The target is a bacterial translation elongation factor-like protein: MAETKVGTIKHYYDHIGVGVLEVSKTVKVGDKIHLKGKVTDFTQEVSSMQSEHKDIDSAKAKEIVGLKTDQQVEEKDEVFKVG

The starting antibody Fv, numbered sequentially along each chain, with H: and L: marking heavy and light residues and target residues left unprefixed, is: VH: QVQLVQSGAEVKKPGASVKVSCKASGYTSKHYVIHWVRQAPGQGLEWMGRITTDGSNVKYAPRLQDRVTMTRDTSTSTVYMELSSLRSEDTAVYYCAREGMFDPVGMDVWGQGTTVTVSS VL: DVVMTQSPLSLPVTLGQPASISCKSSQSLEDSVGNLLLNWFQQRPGQSPRRLIYKASNLASGVPDRFSGSGSGTDFTLKISRVEAEDVGVYYCMQLLSTPLTFGQGTRLEIK

Predicted structure:
Amino acid sequence: MAETKVGTIKHYYDHIGVGVLEVSKTVKVGDKIHLKGKVTDFTQEVSSMQSEHKDIDSAKAKEIVGLKTDQQVEEKDEVFKVG
Amino acid sequence: QVQLVQSGAEVKKPGASVKVSCKASGYTSKHYVIHWVRQAPGQGLEWMGRITTDGSNVKYAPRLQDRVTMTRDTSTSTVYMELSSLRSEDTAVYYCAREGMFDPVGMDVWGQGTTVTVSS
Amino acid sequence: DVVMTQSPLSLPVTLGQPASISCKSSQSLEDSVGNLLLNWFQQRPGQSPRRLIYKASNLASGVPDRFSGSGSGTDFTLKISRVEAEDVGVYYCMQLLSTPLTFGQGTRLEIK
Repeated sequence: MAETKVGTIKHYYDHIGVGVLEVSKTVKVGDKIHLKGKVTDFTQEVSSMQSEHKDIDSAKAKEIVGLKTDQQVEEKDEVFKVG
Repeated sequence: QVQLVQSGAEVKKPGASVKVSCKASGYTSKHYVIHWVRQAPGQGLEWMGRITTDGSNVKYAPRLQDRVTMTRDTSTSTVYMELSSLRSEDTAVYYCAREGMFDPVGMDVWGQGTTVTVSS
Repeated sequence: DVVMTQSPLSLPVTLGQPASISCKSSQSLEDSVGNLLLNWFQQRPGQSPRRLIYKASNLASGVPDRFSGSGSGTDFTLKISRVEAEDVGVYYCMQLLSTPLTFGQGTRLEIK
């Protein structure tokens, strides 16, 4: 199944479990995503995102958003939409 | 407003375990993190770990990771911290504290504290 | 682990005079997006800690504006412009750049 890159992790706040995602293509709550990096390799559903202290359903190219992650990620990890 | 109410004081013997509860009330947001911080008598603050709202993401302080377990009951908005193999050095006030998710602003709401005394 | 070092550890202050507390970290507290991940807390006698300052310089809701925070990199300062009797307590800095979250040793502020 082809995967489309939707963004890159700019920072990870491990005390709250949130990655700062720099979005390159639209990603929505409910999408399946694959997070990949040097030590990172897992899939999750996009369960929650925030921009400017508000929950959002969709993040568009050039936006920087908070992404709740199921596992630890690292800076420069890439995020792909599955399917 | 938002309050965190903790379970009552505990007296334990060395080698036992203690389980402290932290219940959120007055809450309007579903996305937060509960931290646990302890304070030995006359001492400073020590971070023990944190658990996310759905309990799927837990992080423990390395010094305690072999003895601490944090769990969540979402139906009651209650988080639990269990510390096993208690020692006298674990005598402390144990606080739960909330941090909102998505913005790293630190712990904005604190529970009242639970005194745990470990004595032989 | 990031080590947080406070000074002074004991701070007697005359009522109505300014107070200043230093906090130094063993590494920069700036995250990849430009935030300074340093909090200040106040713990009054017999009470739970209360957040005063977040992101080094932002005043938390309900905190009097006589409190201010400043600093960058590894060096941070909490200032009280005019100490009041209610300010007695222990003040802690905390870094939240990485786990484990770590606190300074605390500064005990007393009215002399």

All structures and binding effects here are model predictions, so experiments might show something different.

## Design 1

Is the variant with H:P104W and L:T99K predicted to bind more tightly or loosely than the start, our running best? Far more loosely. Originally, H:P104 rests against Y13, while L:T99 hydrogen-bonds to D14 and touches H15. The variant cannot be placed reliably, so we can only suspect that the larger side chains crowd this patch.

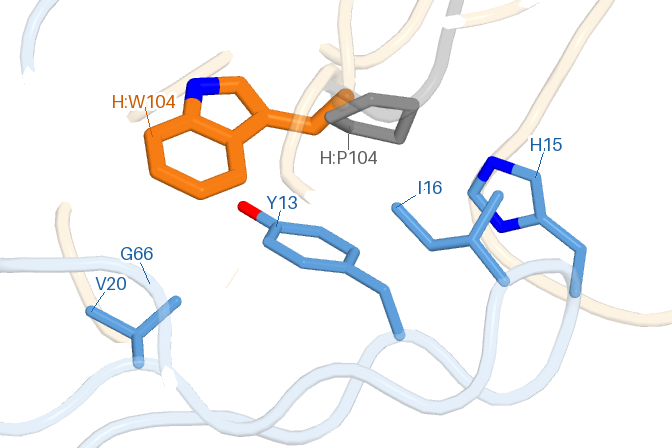
H:P104W is shown near Y13, H15 and I16, with the old side chain gray, the new one orange and target residues blue. Each close-up shows one of several predicted models, with close polar atoms joined by dashes; the discussion ignores those that don't recur across predictions.

## Design 2

True or false: H:V33I with H:F102L barely alters predicted binding? False; it deteriorates sharply. In the running best, H:V33 touches I16, and H:F102 lies across the strand residues V18, S48, M49, Q50, G66 and L67. No dependable pose emerges. Leucine may cover less surface than the ring, or isoleucine may crowd I16.

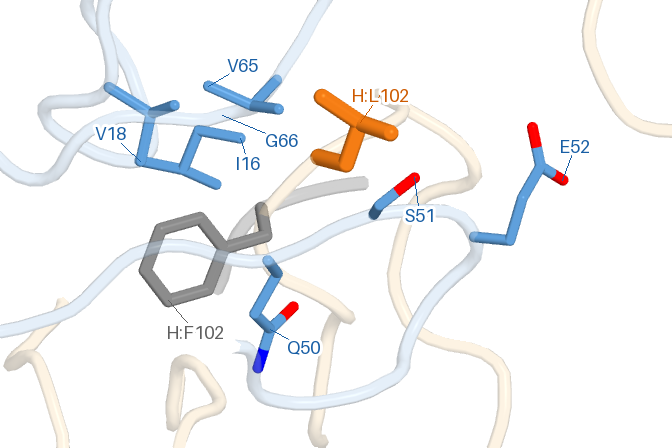
H:F102L is shown with V18, Q50 and G66.

## Design 3

Should we expect a gain, a loss or no difference from H:M101Q with L:S98Q? A predicted gain. Methionine lay against K68; H:Q101 keeps that contact, touches I16 and hydrogen-bonds to its backbone. H:P104 also reaches I16, though H:N57 loses its bond to the T69 backbone.

L:Q98 only grazes D14, as serine did, so the heavy-chain amide is the likelier contributor, although it is not tested alone. Both changes enter the running best.

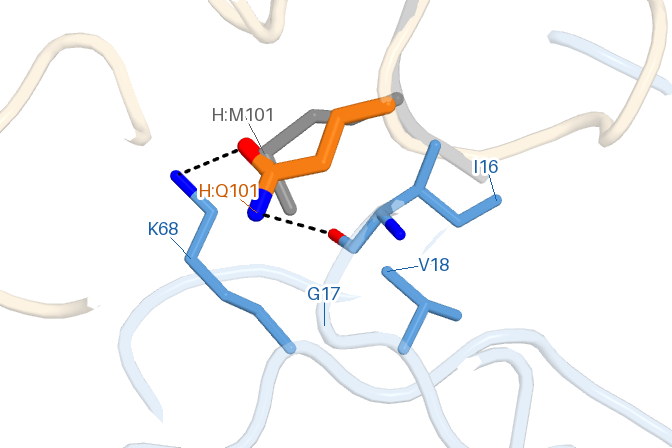
H:M101Q is shown with I16 and K68.

## Design 4

Where do H:F102N and L:L96Y together belong: stronger binder, weaker binder or no difference? Much weaker, by prediction. Beforehand, H:F102 covers the strands, and L:L96 holds H15 through packing and a backbone hydrogen bond. Without a trustworthy pose, the cause stays open: asparagine may be too small and polar, or tyrosine too bulky.

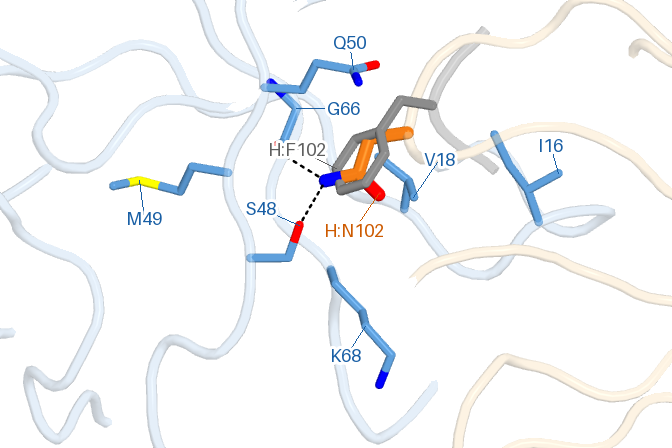
H:F102N is shown with V18, S48, M49 and Q50.

## Design 5

Which way do H:D103Y and L:D31G shift predicted affinity? Steeply downward. In the running best, H:D103 touches H53, while L:D31 sits against H11 and Y13 and hydrogen-bonds to the latter. The new complex is too uncertain to read, but glycine has no side chain to replace that packing.

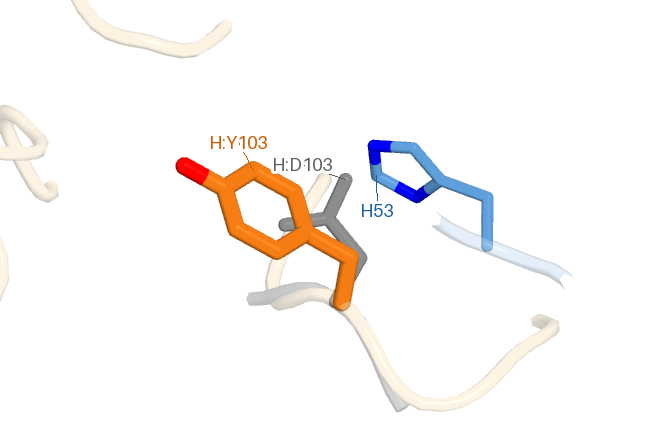
H:D103Y is shown with H53.

## Design 6

Do H:Q101W and H:P104W make a tighter or a looser binder than the running best? A far looser one, the model predicts. H:W101 gives up I16 and K68, including the backbone hydrogen bond, for H53 and K54. H:W104 touches Y13 and I16, as proline did. H:F102 loses M49, and H:H31 loses hydrogen bonds to S48 and D55. Despite new contacts elsewhere, two large rings seem to disturb the loop's fit.

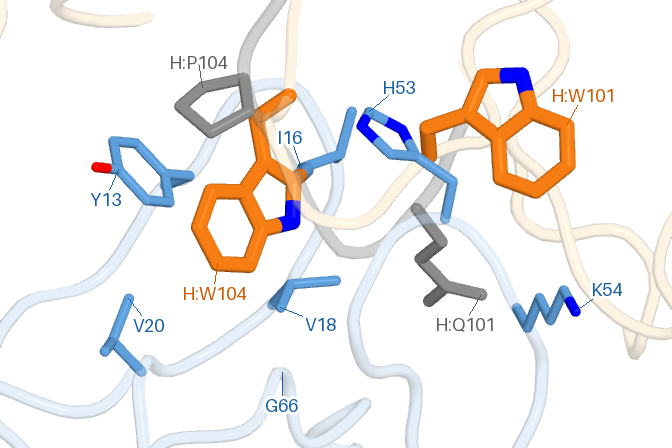
H:Q101W and H:P104W are shown with Y13, I16, H53 and K54, the old binder overlaid on the new pose.

## Design 7

True or false: H:V33M with H:K59F leaves modelled binding about the same? False; it falls a long way. H:V33 had packed against I16, and H:K59 had only brushed D14 and Q72. No reliable structure explains the drop, though methionine may overfill the space beside I16, and phenylalanine may suit those polar neighbours poorly.

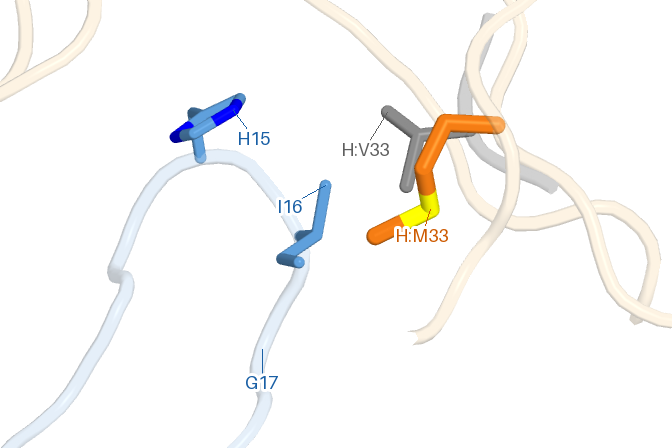
H:V33M is shown with H15, I16 and G17.

## Design 8

Gain, loss or no difference from H:F102I with L:L96A? A large predicted loss. H:I102 keeps Q50 and reaches H53 but leaves V18, S48, M49 and G66. L:A96 retains both kinds of contact with H15, while H:H31 and L:S32 lose hydrogen bonds. Reduced coverage of the strands is a plausible cause, though alanine may contribute.

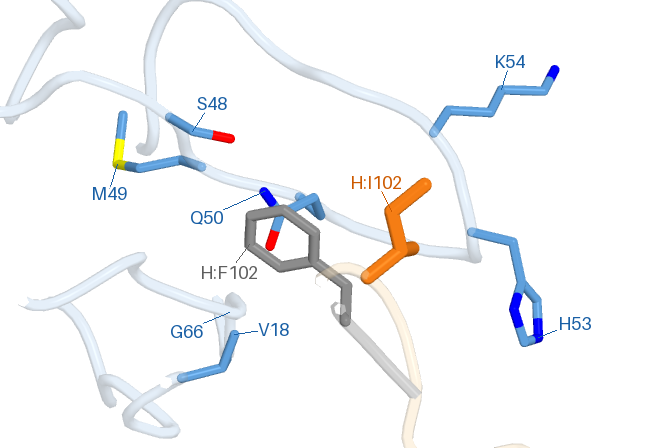
H:F102I is shown with V18, Q50 and H53.

## Design 9

Which bin takes H:G55D with L:L59R: stronger, weaker or unchanged? Stronger, by prediction. Glycine had no lasting contact, whereas H:D55 forms a salt bridge with K68. That attraction may outweigh both the nearby negative charge of D70 and the loss of H:H31's bond to S48. Neither L:L59 nor L:R59 steadily touches the target, so contacts reveal no role for that change. Both are carried forward.

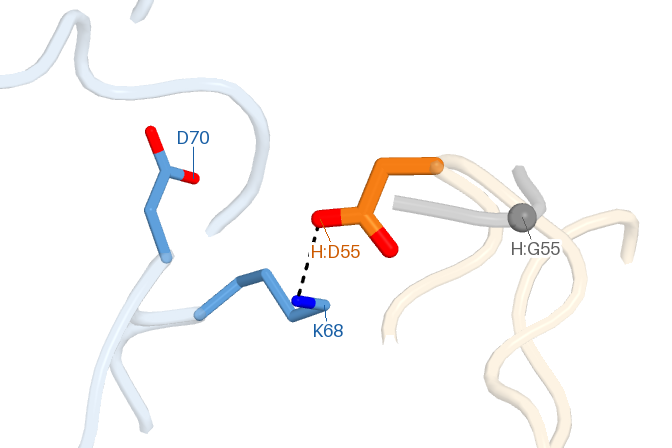
H:G55D is shown with K68 and D70, the old binder overlaid on the new pose.

## Design 10

In which direction do H:T52I and L:L96N move computed affinity? Downward. H:I52 skims I16 and K68, as threonine did, and now G17. L:N96 preserves the H15 contacts, and H:D103 even gains a hydrogen bond to H53. The contacts do not explain this decline.

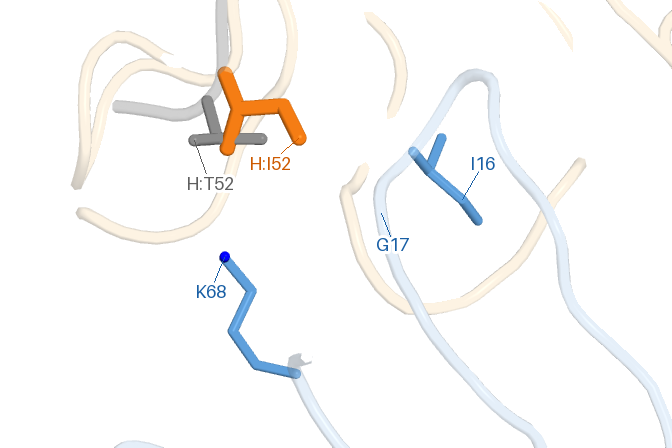
H:T52I is shown with I16, G17 and K68.

## Design 11

Relative to the running best, is H:H31K with L:L96N tighter or looser? Much looser, as modelled. H:K31 hydrogen-bonds to S48, which histidine only brushed, and L:N96 still holds H15. However, H:Q101 loses its bond to the I16 backbone. That loss, or a polar replacement for leucine, may matter, but neither clearly accounts for so large a drop.

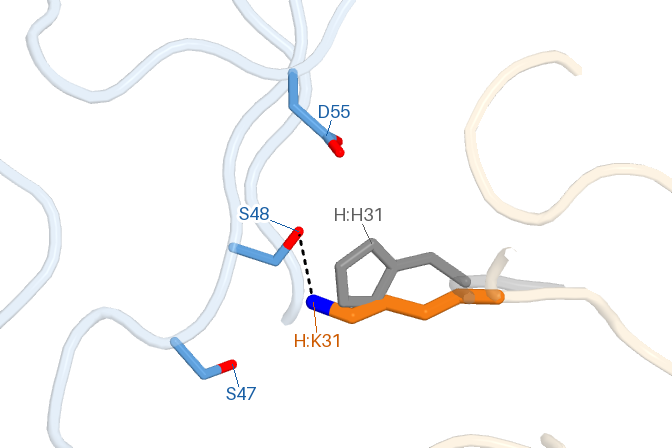
H:H31K is shown with the target's S47, S48 and D55.

## Design 12

True or false: H:H31K with H:E99F makes little difference to predicted binding? False; it improves. H:K31 turns histidine's glancing contacts into a hydrogen bond to S48 and a salt bridge with the target's D55. H:F99 trades glutamate's hydrogen bond to H15 for packing against it, and still touches I16.

Around them, H:H35 and H:P104 gain hydrogen bonds with H15 and H:K59 pairs with D14, while H:R50 loses its H15 bond and H:D103 leaves H53. An aromatic ring plausibly suits this histidine and isoleucine, but the credit belongs to the pair of changes. Both join the running best.

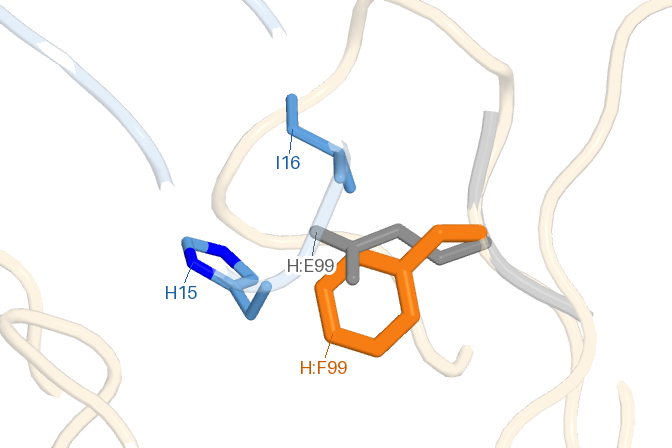
H:E99F is shown with H15 and I16.

## Design 13

Do H:T52L and L:L97F bring a gain, a loss or neither? A predicted loss. H:L52 leans on I16, where threonine leaned on K68. L:F97 presses against H11, which leucine scarcely reached, and L:S32 loses its hydrogen bonds to H11 and E75. The added packing may come at the cost of that polar network.

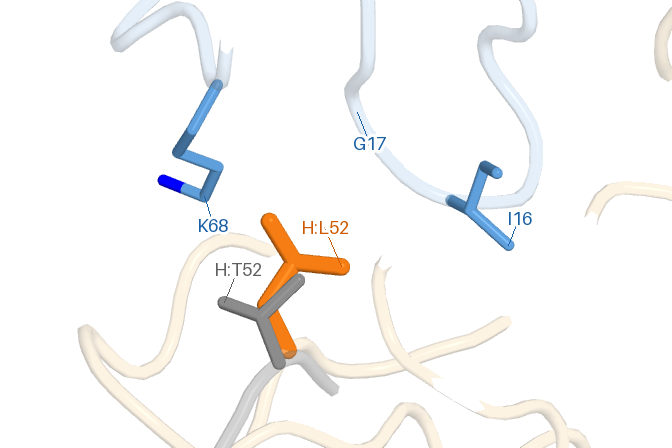
H:T52L is shown with I16, G17 and K68.

## Design 14

How would you sort H:F99G with L:L96S: stronger, weaker or unchanged? Far weaker, by prediction. Glycine gives up the ring's packing against H15 and I16, and serine hardly reaches H15, losing the backbone hydrogen bond. H:H35's bond to H15 and H:K59's salt bridge also disappear. Shrinking both residues probably leaves this target loop poorly supported.

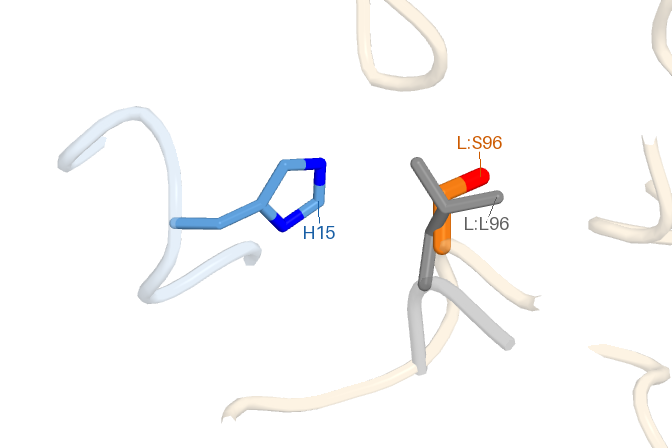
L:L96S is shown with H15.

## Design 15

Where do H:Q101D and H:F102I send expected affinity? Sharply downward. H:D101 bonds to S48 instead of the I16 backbone and leaves K68. H:I102 keeps the ring's partners except L67, while H:K31 loses its S48 bond and L:S32 loses some contact with H11. The missing I16 bond may matter, and isoleucine may fit the strands less well even when touching most of the same residues.

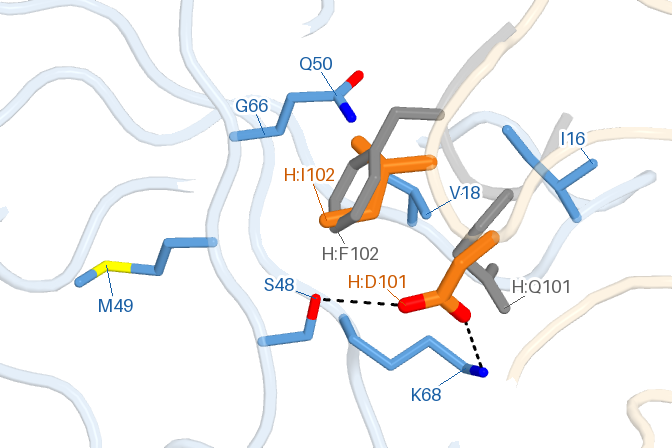
H:Q101D and H:F102I are shown with I16, V18, S48 and K68.

## What the target wants

Design 12 is the overall best, predicted to bind far better than the start. It carries H:H31K, H:G55D, H:E99F, H:M101Q, L:L59R and L:S98Q: VH: QVQLVQSGAEVKKPGASVKVSCKASGYTSKKYVIHWVRQAPGQGLEWMGRITTDDSNVKYAPRLQDRVTMTRDTSTSTVYMELSSLRSEDTAVYYCARFGQFDPVGMDVWGQGTTVTVSS VL: DVVMTQSPLSLPVTLGQPASISCKSSQSLEDSVGNLLLNWFQQRPGQSPRRLIYKASNRASGVPDRFSGSGSGTDFTLKISRVEAEDVGVYYCMQLLQTPLTFGQGTRLEIK

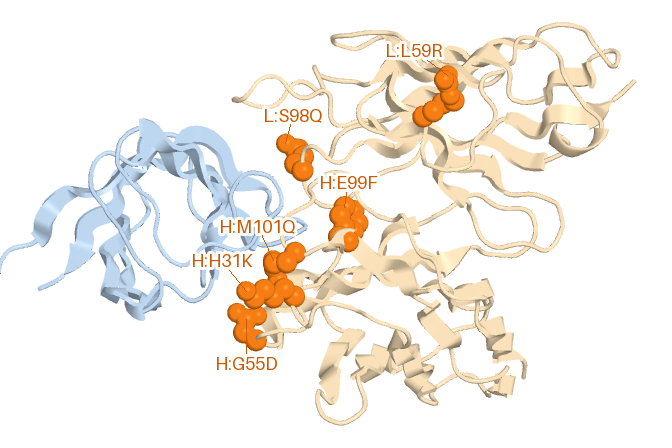
The final complex is shown with the target pale blue, the binder pale orange and side chains that differ from the start as orange spheres.

Because the changes come in pairs, preferences at single positions are inferences. The predictions favor enclosing the target's D14, H15 and I16 with an aromatic H:F99, a hydrogen-bonding amide at H:Q101, hydrophobic L:L96, and compact H:V33, H:P104 and L:T99. They also favor the ring of H:F102 across the strands, small polar L:D31 and L:S32 beside Y13 and H11, and complementary charges: H:K31 for D55, H:D55 for K68 and H:K59 for D14.

They argue against tryptophan at H:101 and H:104, larger hydrophobic residues at H:33 or H:52, replacing L:L96, and giving up the ring at either H:99 or H:102.